# A nanobody for YkuS: reading a surface of grease, charge and bare backbone

How does a binder hold a surface that offers several kinds of chemistry at once? The site considered here, on the UPF0180 protein YkuS from Bacillota, sets nonpolar side chains beside acidic ones, and its loops and strand edges expose backbone groups that can hydrogen bond. Greasy patches reward close, water-excluding contact; charged and polar groups lose water when covered and need something in return.

The binder is a nanobody, numbered sequentially along the chain shown.

Target sequence: MAKRIAVEDDLKHVQEYLRHNGYEVVPLNASTQLDTCDCCVISGVDKDVMGMQNIDTGAPVISAKGQTVEEVYRAVQERAGT

Starting nanobody: EVQLVESGGGLVQPGGSLRLSCAASGYTFGIYLVGWYRQAPGKGREFVAAILYNGRIEYADSVKGRFTISRDNSKNTVYLQMNSLRAEDTAVYYCAALVPGVNLRWYWGQGTQVTVSS

Predicted starting complex, target first:
Amino acid sequence: MAKRIAVEDDLKHVQEYLRHNGYEVVPLNASTQLDTCDCCVISGVDKDVMGMQNIDTGAPVISAKGQTVEEVYRAVQERAGT
Amino acid sequence: EVQLVESGGGLVQPGGSLRLSCAASGYTFGIYLVGWYRQAPGKGREFVAAILYNGRIEYADSVKGRFTISRDNSKNTVYLQMNSLRAEDTAVYYCAALVPGVNLRWYWGQGTQVTVSS
Repeated sequence: MAKRIAVEDDLKHVQEYLRHNGYEVVPLNASTQLDTCDCCVISGVDKDVMGMQNIDTGAPVISAKGQTVEEVYRAVQERAGT
Repeated sequence: EVQLVESGGGLVQPGGSLRLSCAASGYTFGIYLVGWYRQAPGKGREFVAAILYNGRIEYADSVKGRFTISRDNSKNTVYLQMNSLRAEDTAVYYCAALVPGVNLRWYWGQGTQVTVSS
């Protein structure tokens, strides 16, 4: 069963890598239904400021900033499960 | 605590104009997306216009050419200029923001009523 990942449109290499590894990738835009996504990948948030927890709403955020596509993939596996 | 405060709604005649404002506060990391949604009585909430983090602007087809979204970063305020208003534009207009943190979460204002009637 494929997990659904919302990914910034500009992160093409991340989108391709995740799709190749069996994830469903959807664009992150004004129409995205985040409650249907297992996590999201964006580039504009520093990893160091991601420590605060708000788990009742939204999809977990994974920052692509400063990370290789493999590091992002590993983070997606950890947050979204297999 | 993210807060969104709308203003500028009111009663206007068909063909008229209104400008909505949304003042945003309480976020630390910036806003991924901010925009306007509306809900007419007895209908679902529908997308109107948004500005994304990269400056990309999106409009619903029903408002293209009549509505303009803009922002003033120095005031953390988003505007919706509504021209050539029609009766079908009557709705409660909500400011909404998609804000990153541990989770990417939607925040909503309380809404401002726009009524287009003769």

On the target, L34, C40, I42, V45 and V61 are nonpolar, E8, D9 and D56 are acidic, and N29, A30, T57 and G58 lie in loops. Every structure and every outcome below is computed, not measured, and whether any of these designs really binds is unknown. The starting design has no reliable predicted placement on the target. Each trial is compared with the incumbent, the best design so far.

## F29T and E58F

F29 is an aromatic residue in CDR1 and E58 an acidic one in CDR2; without a trustworthy placement, their contacts cannot be read. What happens if F29T removes an aromatic ring while E58F adds one?

Predicted binding is reduced, and the starting design remains the incumbent. The variant has no dependable placement either, so contacts cannot explain the result.

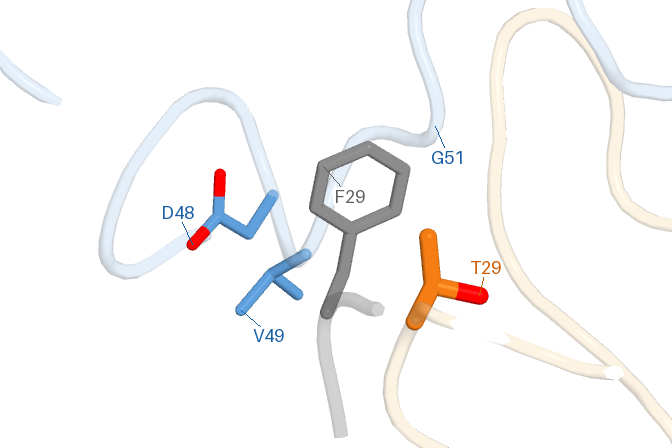
Close-up of the binder's F29T edit, old side chain gray and new one orange, with the target's D48, V49 and G51 in blue. Throughout, dashed lines are the polar contacts of just the one model drawn; only those that persist from model to model count as bonds in the text.

## E58H, L104S and W106Q

Now E58H changes CDR2 while L104S and W106Q make CDR3 more polar. The old contacts are still unknown. Does the trio help?

By the score the variant is inferior, so the incumbent stays. The placement is again uncertain; losing two large nonpolar side chains may contribute, but no single edit can be blamed.

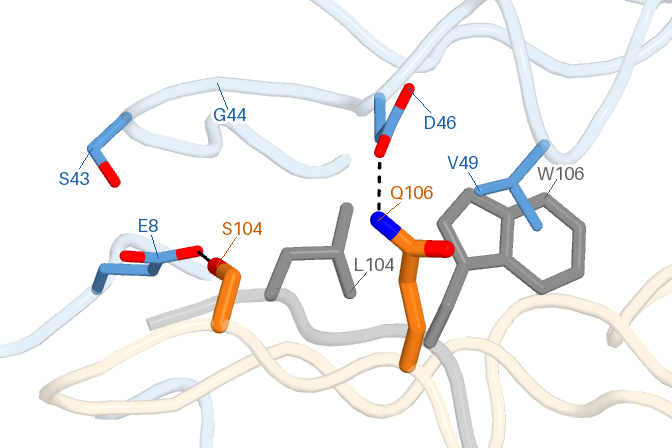
The binder's L104S and W106Q edits, with the old binder laid onto the new pose, near the target's E8, S43, G44, D46 and V49.

## R56K and N103R

R56K, in CDR2, keeps a positive charge; N103R, in CDR3, introduces a longer, charged side chain. Neither old residue has a readable contact. What might the pair change?

The modelled interface improves, and both edits are carried forward. A credible placement appears: K56 just reaches the target's D9, while the side chain of R103 hydrogen bonds to the backbone of T57 and G58 and lies along T57, A59 and P60. Arginine's length and polarity plausibly suit this exposed backbone, though the edits came together.

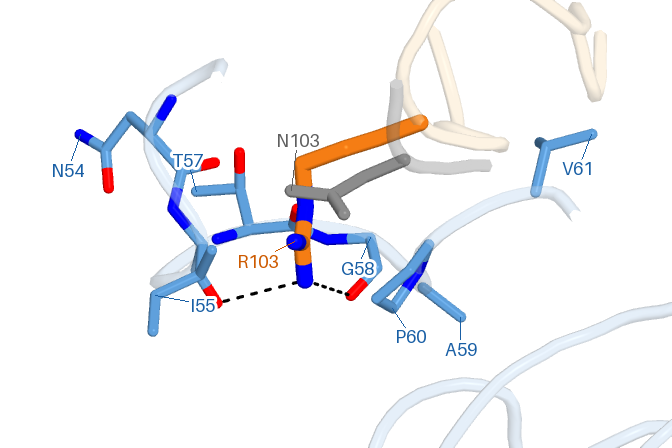
Close-up of the binder's N103R edit with the target's N54, I55, T57, G58, A59, P60 and V61.

## L104A

In the incumbent, L104 rests against the target's L28, L34 and C40, and its backbone pairs with that of A59. What if L104A trims this side chain and changes nothing else?

Predicted binding is greatly reduced; L104 is kept. The confident placement is lost, probably because alanine is too small to replace leucine's nonpolar contact in this setting.

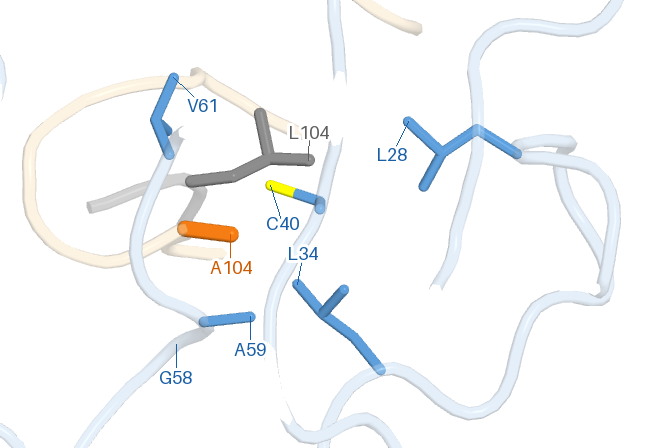
The binder's L104A edit, laid onto the earlier design's pose, with the target's L28, L34, C40, G58, A59 and V61.

## L33D and P100M

L33 in CDR1 lies against the target's N29 and A30, and P100 in CDR3 against I42 and V45. Can L33D and P100M take over these places?

The modelled interface deteriorates badly, and the incumbent is unchanged. No reliable placement survives. Aspartate would bring charge to a spot held by a nonpolar side chain, a likely cost, but methionine's share cannot be separated.

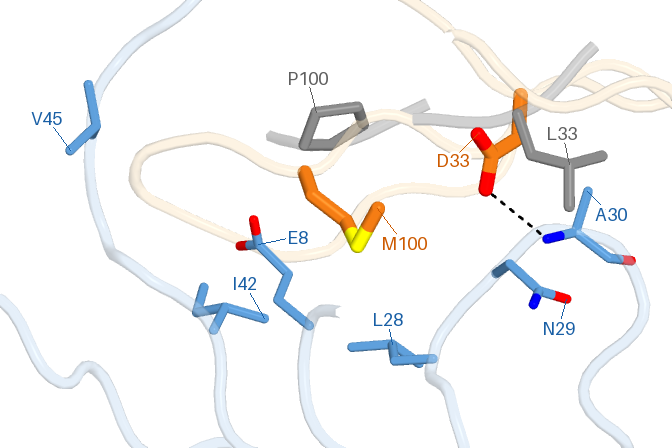
Close-up of the binder's P100M and L33D edits with the target's E8, L28, N29, A30, I42 and V45.

## L52N, R103S and L104Q

L52 only grazes the target's L28. R103 bonds to the backbone of T57 and G58, and L104 covers L28, L34 and C40. How does the interface fare with L52N, R103S and L104Q?

Far inferior by the score, the variant is set aside. Its placement is no longer dependable. Shortening R103 and making position 104 polar plausibly remove reach and nonpolar contact, but the trial does not say which matters more.

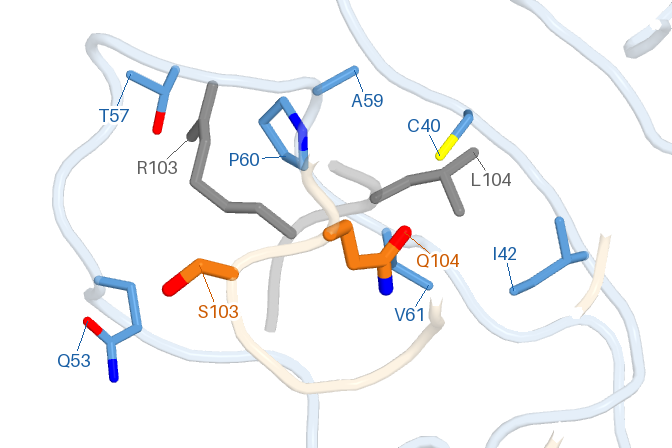
The binder's L104Q and R103S edits, laid onto the earlier design's pose, with the target's C40, I42, Q53, T57, A59, P60 and V61.

## P100V, V102R and L104A

P100 touches the target's I42 and V45; V102 touches Q53 and pairs backbone to backbone with V61; L104 fills the L28, L34 and C40 patch. L104A returns, now beside P100V and V102R. Does the company matter?

Predicted binding is improved, and all three edits join the incumbent. The pose shifts: V100 reaches V61 as well as I42 and V45, R102 and A104 keep their backbone pairings with V61 and A59, and Y32 gains a hydrogen bond to E8. The shifted pose may make a small residue at 104 acceptable, though the credit belongs to the group.

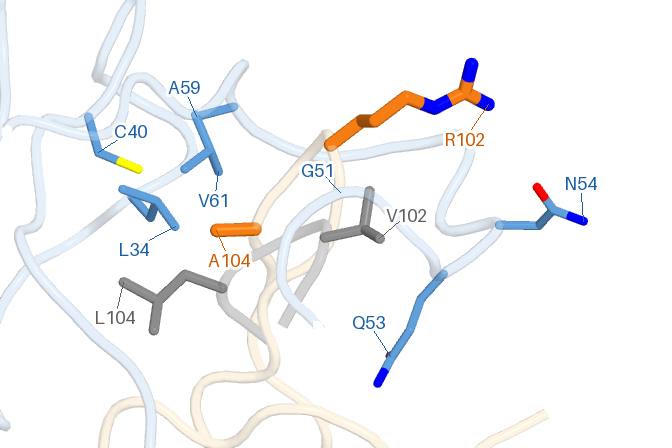
Close-up of the binder's L104A and V102R edits with the target's L34, C40, G51, Q53, N54, A59 and V61.

## K56L and G101Y

K56 lies at the edge of the target's D10, and G101 lightly meets Q53, I55 and V61. What if K56L removes the charge and G101Y adds a large ring?

There is a severe loss of predicted binding, so neither edit is kept. With no trustworthy placement, new contacts are unreadable. A bulky side chain in place of glycine may crowd the interface, but K56L changed too.

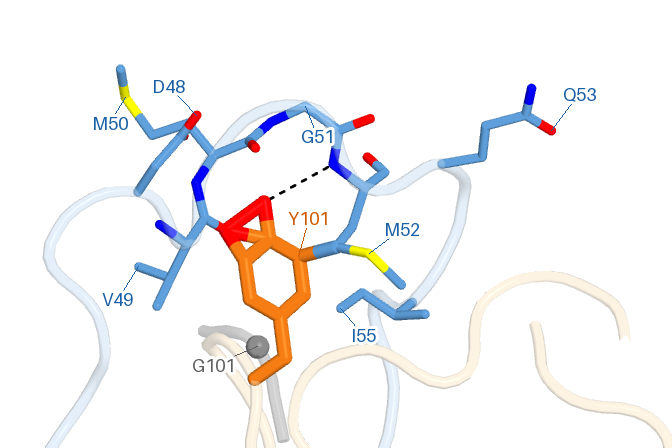
Close-up of the binder's G101Y edit with the target's D48, V49, M50, G51, M52, Q53 and I55.

## L98M

L98, in CDR3, sits against the target's L28 and L34. Is L98M, one nonpolar side chain for another, a change that matters?

The variant is superior by the score and becomes the incumbent. M98 meets the same two leucines, and W106 now touches L34 too. Methionine's flexibility may help the fit, but the direct contacts alone do not account for the gain.

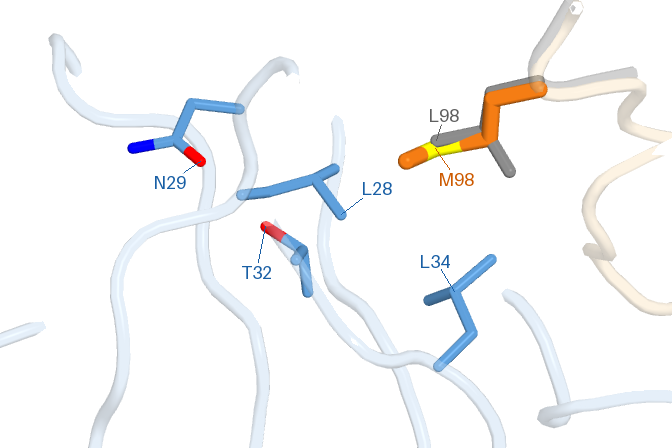
Close-up of the binder's L98M edit with the target's L28, N29, T32 and L34.

## I31L and R103I

I31 pairs backbone to backbone with the target's D46. R103 spans D56 through P60 and bonds to the backbone of G58. Could I31L and R103I, both nonpolar, do as well?

The modelled interface deteriorates sharply; the incumbent stands. L31 makes no lasting contact, while I103 still touches I55, G58 and A59 but not D56. Isoleucine cannot supply arginine's charge or side-chain hydrogen bond, a plausible part of the loss.

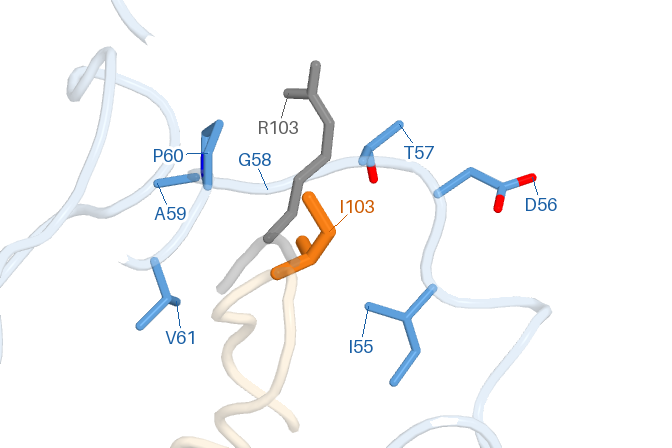
Close-up of the binder's R103I edit with the target's I55, D56, T57, G58, A59, P60 and V61.

## Y32R and R103W

Y32 bonds to the target's E8 and lies against E8, L28 and I42; R103 spans D56 to P60. What do Y32R, which adds charge, and R103W, which removes it, do together?

Predicted binding is reduced, so both are dropped. R32 forms a salt bridge with E8 and keeps I42 but loses L28; W103 covers I55 and G58 to P60 without the hydrogen bond. The new salt bridge evidently does not offset the combined losses.

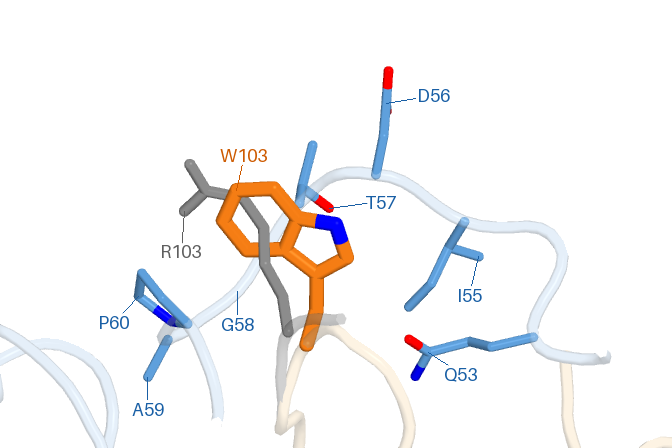
Close-up of the binder's R103W edit with the target's Q53, I55, D56, T57, G58, A59 and P60.

## Y53M, M98S and G101F

Y53 bonds to the target's E8 and touches G44, V45 and D46. M98 meets L28 and L34, and G101 skims I55 and V61. What becomes of the interface under Y53M, M98S and G101F?

It is far worse by prediction, and the incumbent is retained. The placement dissolves. Methionine lacks tyrosine's hydroxyl, and serine is a poor nonpolar partner for leucines; either could contribute, as could the bulk at 101.

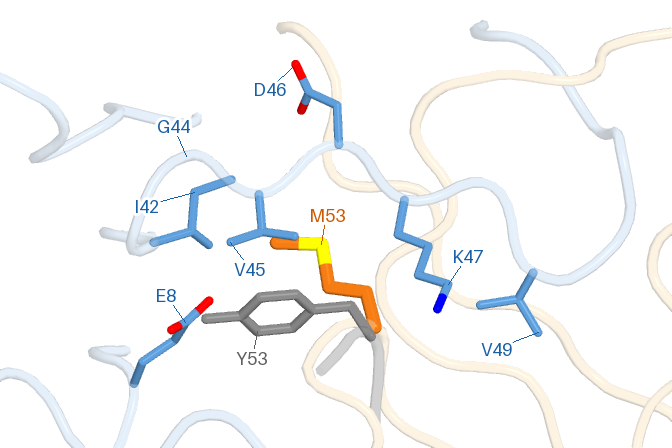
Close-up of the binder's Y53M edit with the target's E8, I42, G44, V45, D46, K47 and V49.

## G26Y and Y27N

G26 makes no lasting contact, and Y27 only brushes the target's Q53. Do G26Y and Y27N register at all?

Predicted binding is essentially unchanged, and the edits are not carried forward. Y26 still finds no partner and N27 still brushes Q53. Peripheral positions like these probably contribute little, even though some neighboring contacts rearrange.

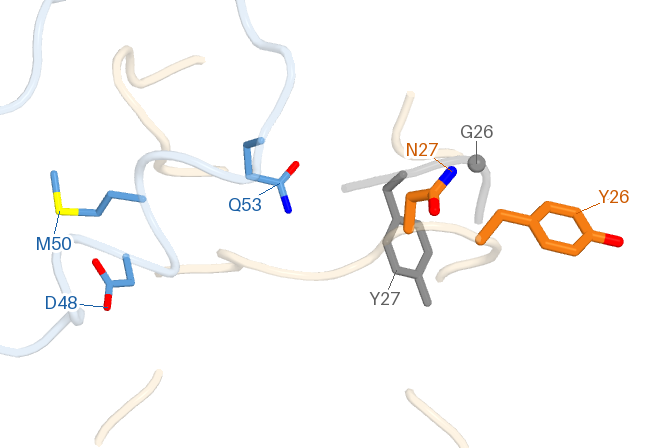
Close-up of the binder's Y27N and G26Y edits with the target's D48, M50 and Q53.

## Y32R, A50V and Y53R

Y32 and Y53 both bond to the target's E8, with Y32 also against L28 and I42, and Y53 against G44, V45 and D46. A50 slightly touches A30. Can Y32R, A50V and Y53R exploit the acidic surroundings?

No: the variant is far inferior by the score, and the incumbent stays. R32 gains a salt bridge with E8 and V50 settles against A30, but R53 only skims S43. Losing the aromatic contacts of Y53 likely outweighs the added charge.

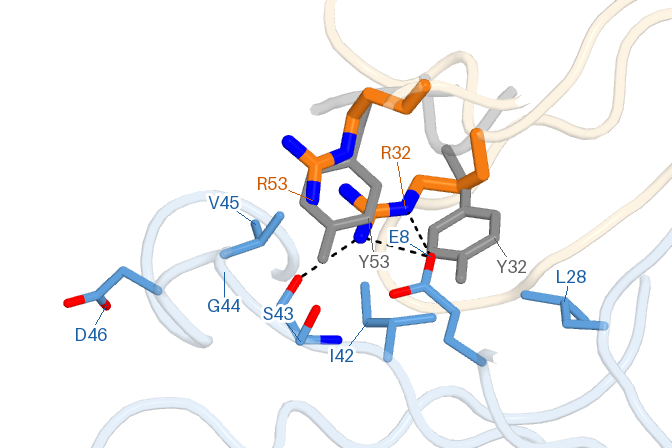
Close-up of the binder's Y32R and Y53R edits with the target's E8, L28, I42, S43, G44, V45 and D46.

## L33H, A104V and W106F

L33 covers the target's N29 and A30; A104 pairs through its backbone with A59; W106 touches A30 and L34 and bonds to the backbone of T32. How do L33H, A104V and W106F fare as a set?

Predicted binding drops heavily, leaving the incumbent in place. No dependable placement remains. Histidine is more polar than leucine and may suit the L33 site poorly, but three edits share the result.

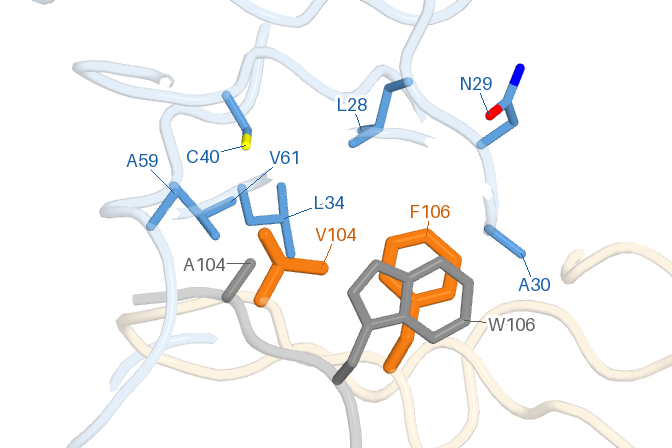
Close-up of the binder's A104V and W106F edits with the target's L28, N29, A30, L34, C40, A59 and V61.

## F29L and L33I

F29 lightly meets the target's D46, V49 and Q53, while L33 lies against N29 and A30. What if F29L and L33I keep both positions nonpolar?

The score barely distinguishes the two designs, and the incumbent is kept. L29 loses its light contacts, whereas I33 holds N29 and A30. Similar size and polarity at 33 probably explain the tolerance there.

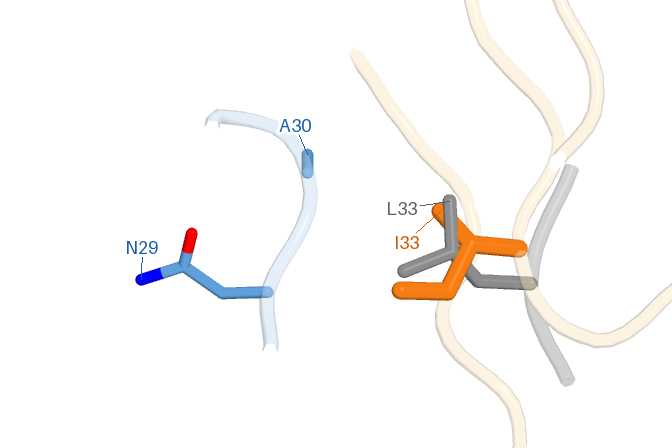
Close-up of the binder's L33I edit with the target's N29 and A30.

## L52Y and W106F

L52 has no lasting contact. W106 touches the target's A30 and L34 and bonds to the backbone of T32. What does the interface gain or give up with L52Y and W106F?

The modelled interface improves, and both edits enter the incumbent. Y52 lies against N29 and its side chain bonds to the backbone of A30; F106 keeps only L34. Tyrosine's ring and hydroxyl plausibly repay what tryptophan gave up, though neither edit is isolated.

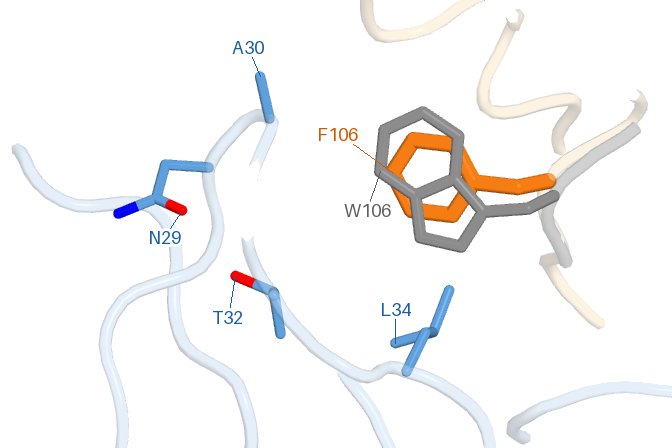
Close-up of the binder's W106F edit with the target's N29, A30, T32 and L34.

## G30P, K56R and V99D

G30 grazes the target's V49, K56 grazes D9, and V99 lies against I55. Is the balance favorable when G30P, K56R and V99D are combined?

Predicted binding is greatly reduced, so the incumbent remains. P30 meets V45 and R56 forms a salt bridge with D9, but D99 has no lasting contact. A charged aspartate is a likely poor match for nonpolar I55, and the new contacts do not compensate.

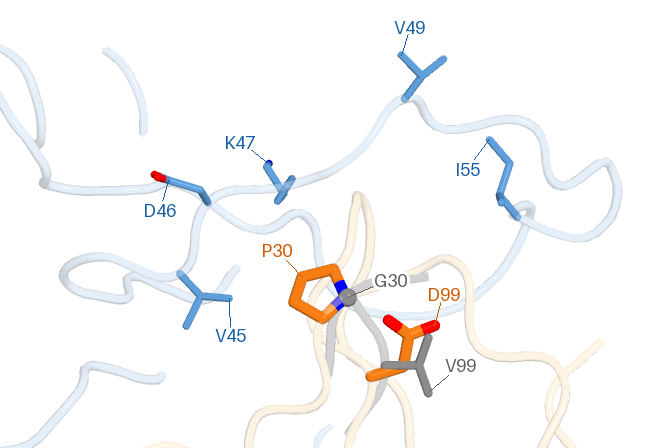
Close-up of the binder's G30P and V99D edits with the target's V45, D46, K47, V49 and I55.

## G101K

G101 lightly meets the target's Q53, I55 and V61. With everything else fixed, what does G101K do?

Far inferior by the score, it is rejected. K101 lies against Q53, yet V99 loses I55 and R103 loses T57. A long side chain here probably disturbs its neighbors more than its own contact repays.

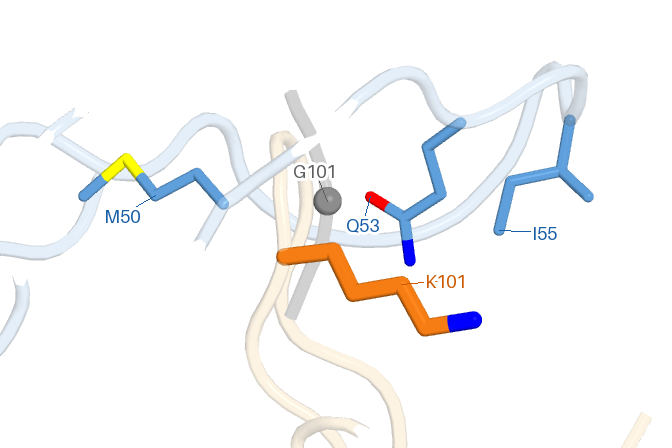
Close-up of the binder's G101K edit with the target's M50, Q53 and I55.

## The design that stands

The overall best is the incumbent formed with L52Y and W106F. It also carries R56K, L98M, P100V, V102R, N103R and L104A, and its predicted binding is far superior to the start's.

Final nanobody: EVQLVESGGGLVQPGGSLRLSCAASGYTFGIYLVGWYRQAPGKGREFVAAIYYNGKIEYADSVKGRFTISRDNSKNTVYLQMNSLRAEDTAVYYCAAMVVGRRARFYWGQGTQVTVSS

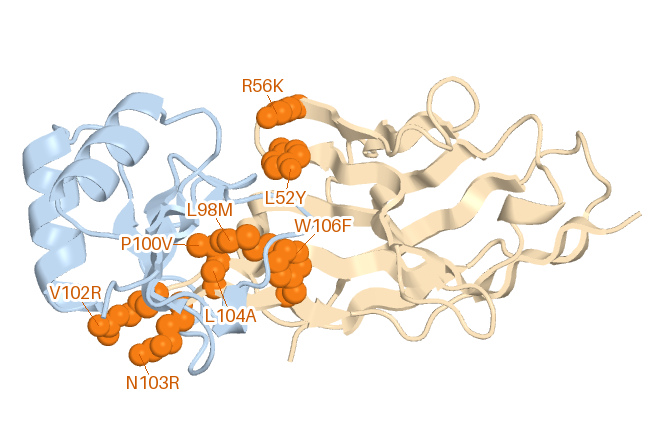
The whole final complex, target pale blue and binder pale orange, with the side chains that differ from the start as orange spheres.

## What this target wants from a binder

The predictions favor a CDR3 that carries much of the interface. Position 103 suits arginine, which reaches the target's D56 to P60 stretch; serine, isoleucine and tryptophan all appear in losing variants, though never alone. Nonpolar side chains suit 98, 99 and 100, facing L28 and L34, I55, and I42 with V61. Methionine at 98 is the one such choice supported by a single edit. Backbone pairing from 102 and 104 meets V61 and A59. Alanine at 104 depends on context: it fails alone in an earlier design, yet belongs to a later improvement.

Glycine is favored at 101: lysine alone is costly, and the variants with tyrosine or phenylalanine also fail. Around N29 and A30, position 33 wants leucine or isoleucine, and tyrosine at 52 looks useful, though it arrived with phenylalanine at 106. Tyrosines at 32 and 53 combine ring contact with polarity beside E8 and V45; arginine replacements fare worse in combination, even with a salt bridge.

What to avoid, then, is bulk at 101, polar or charged replacements at the nonpolar contacts, and the assumption that one new salt bridge will pay for lost fit. Positions 26 and 27 appear more forgiving.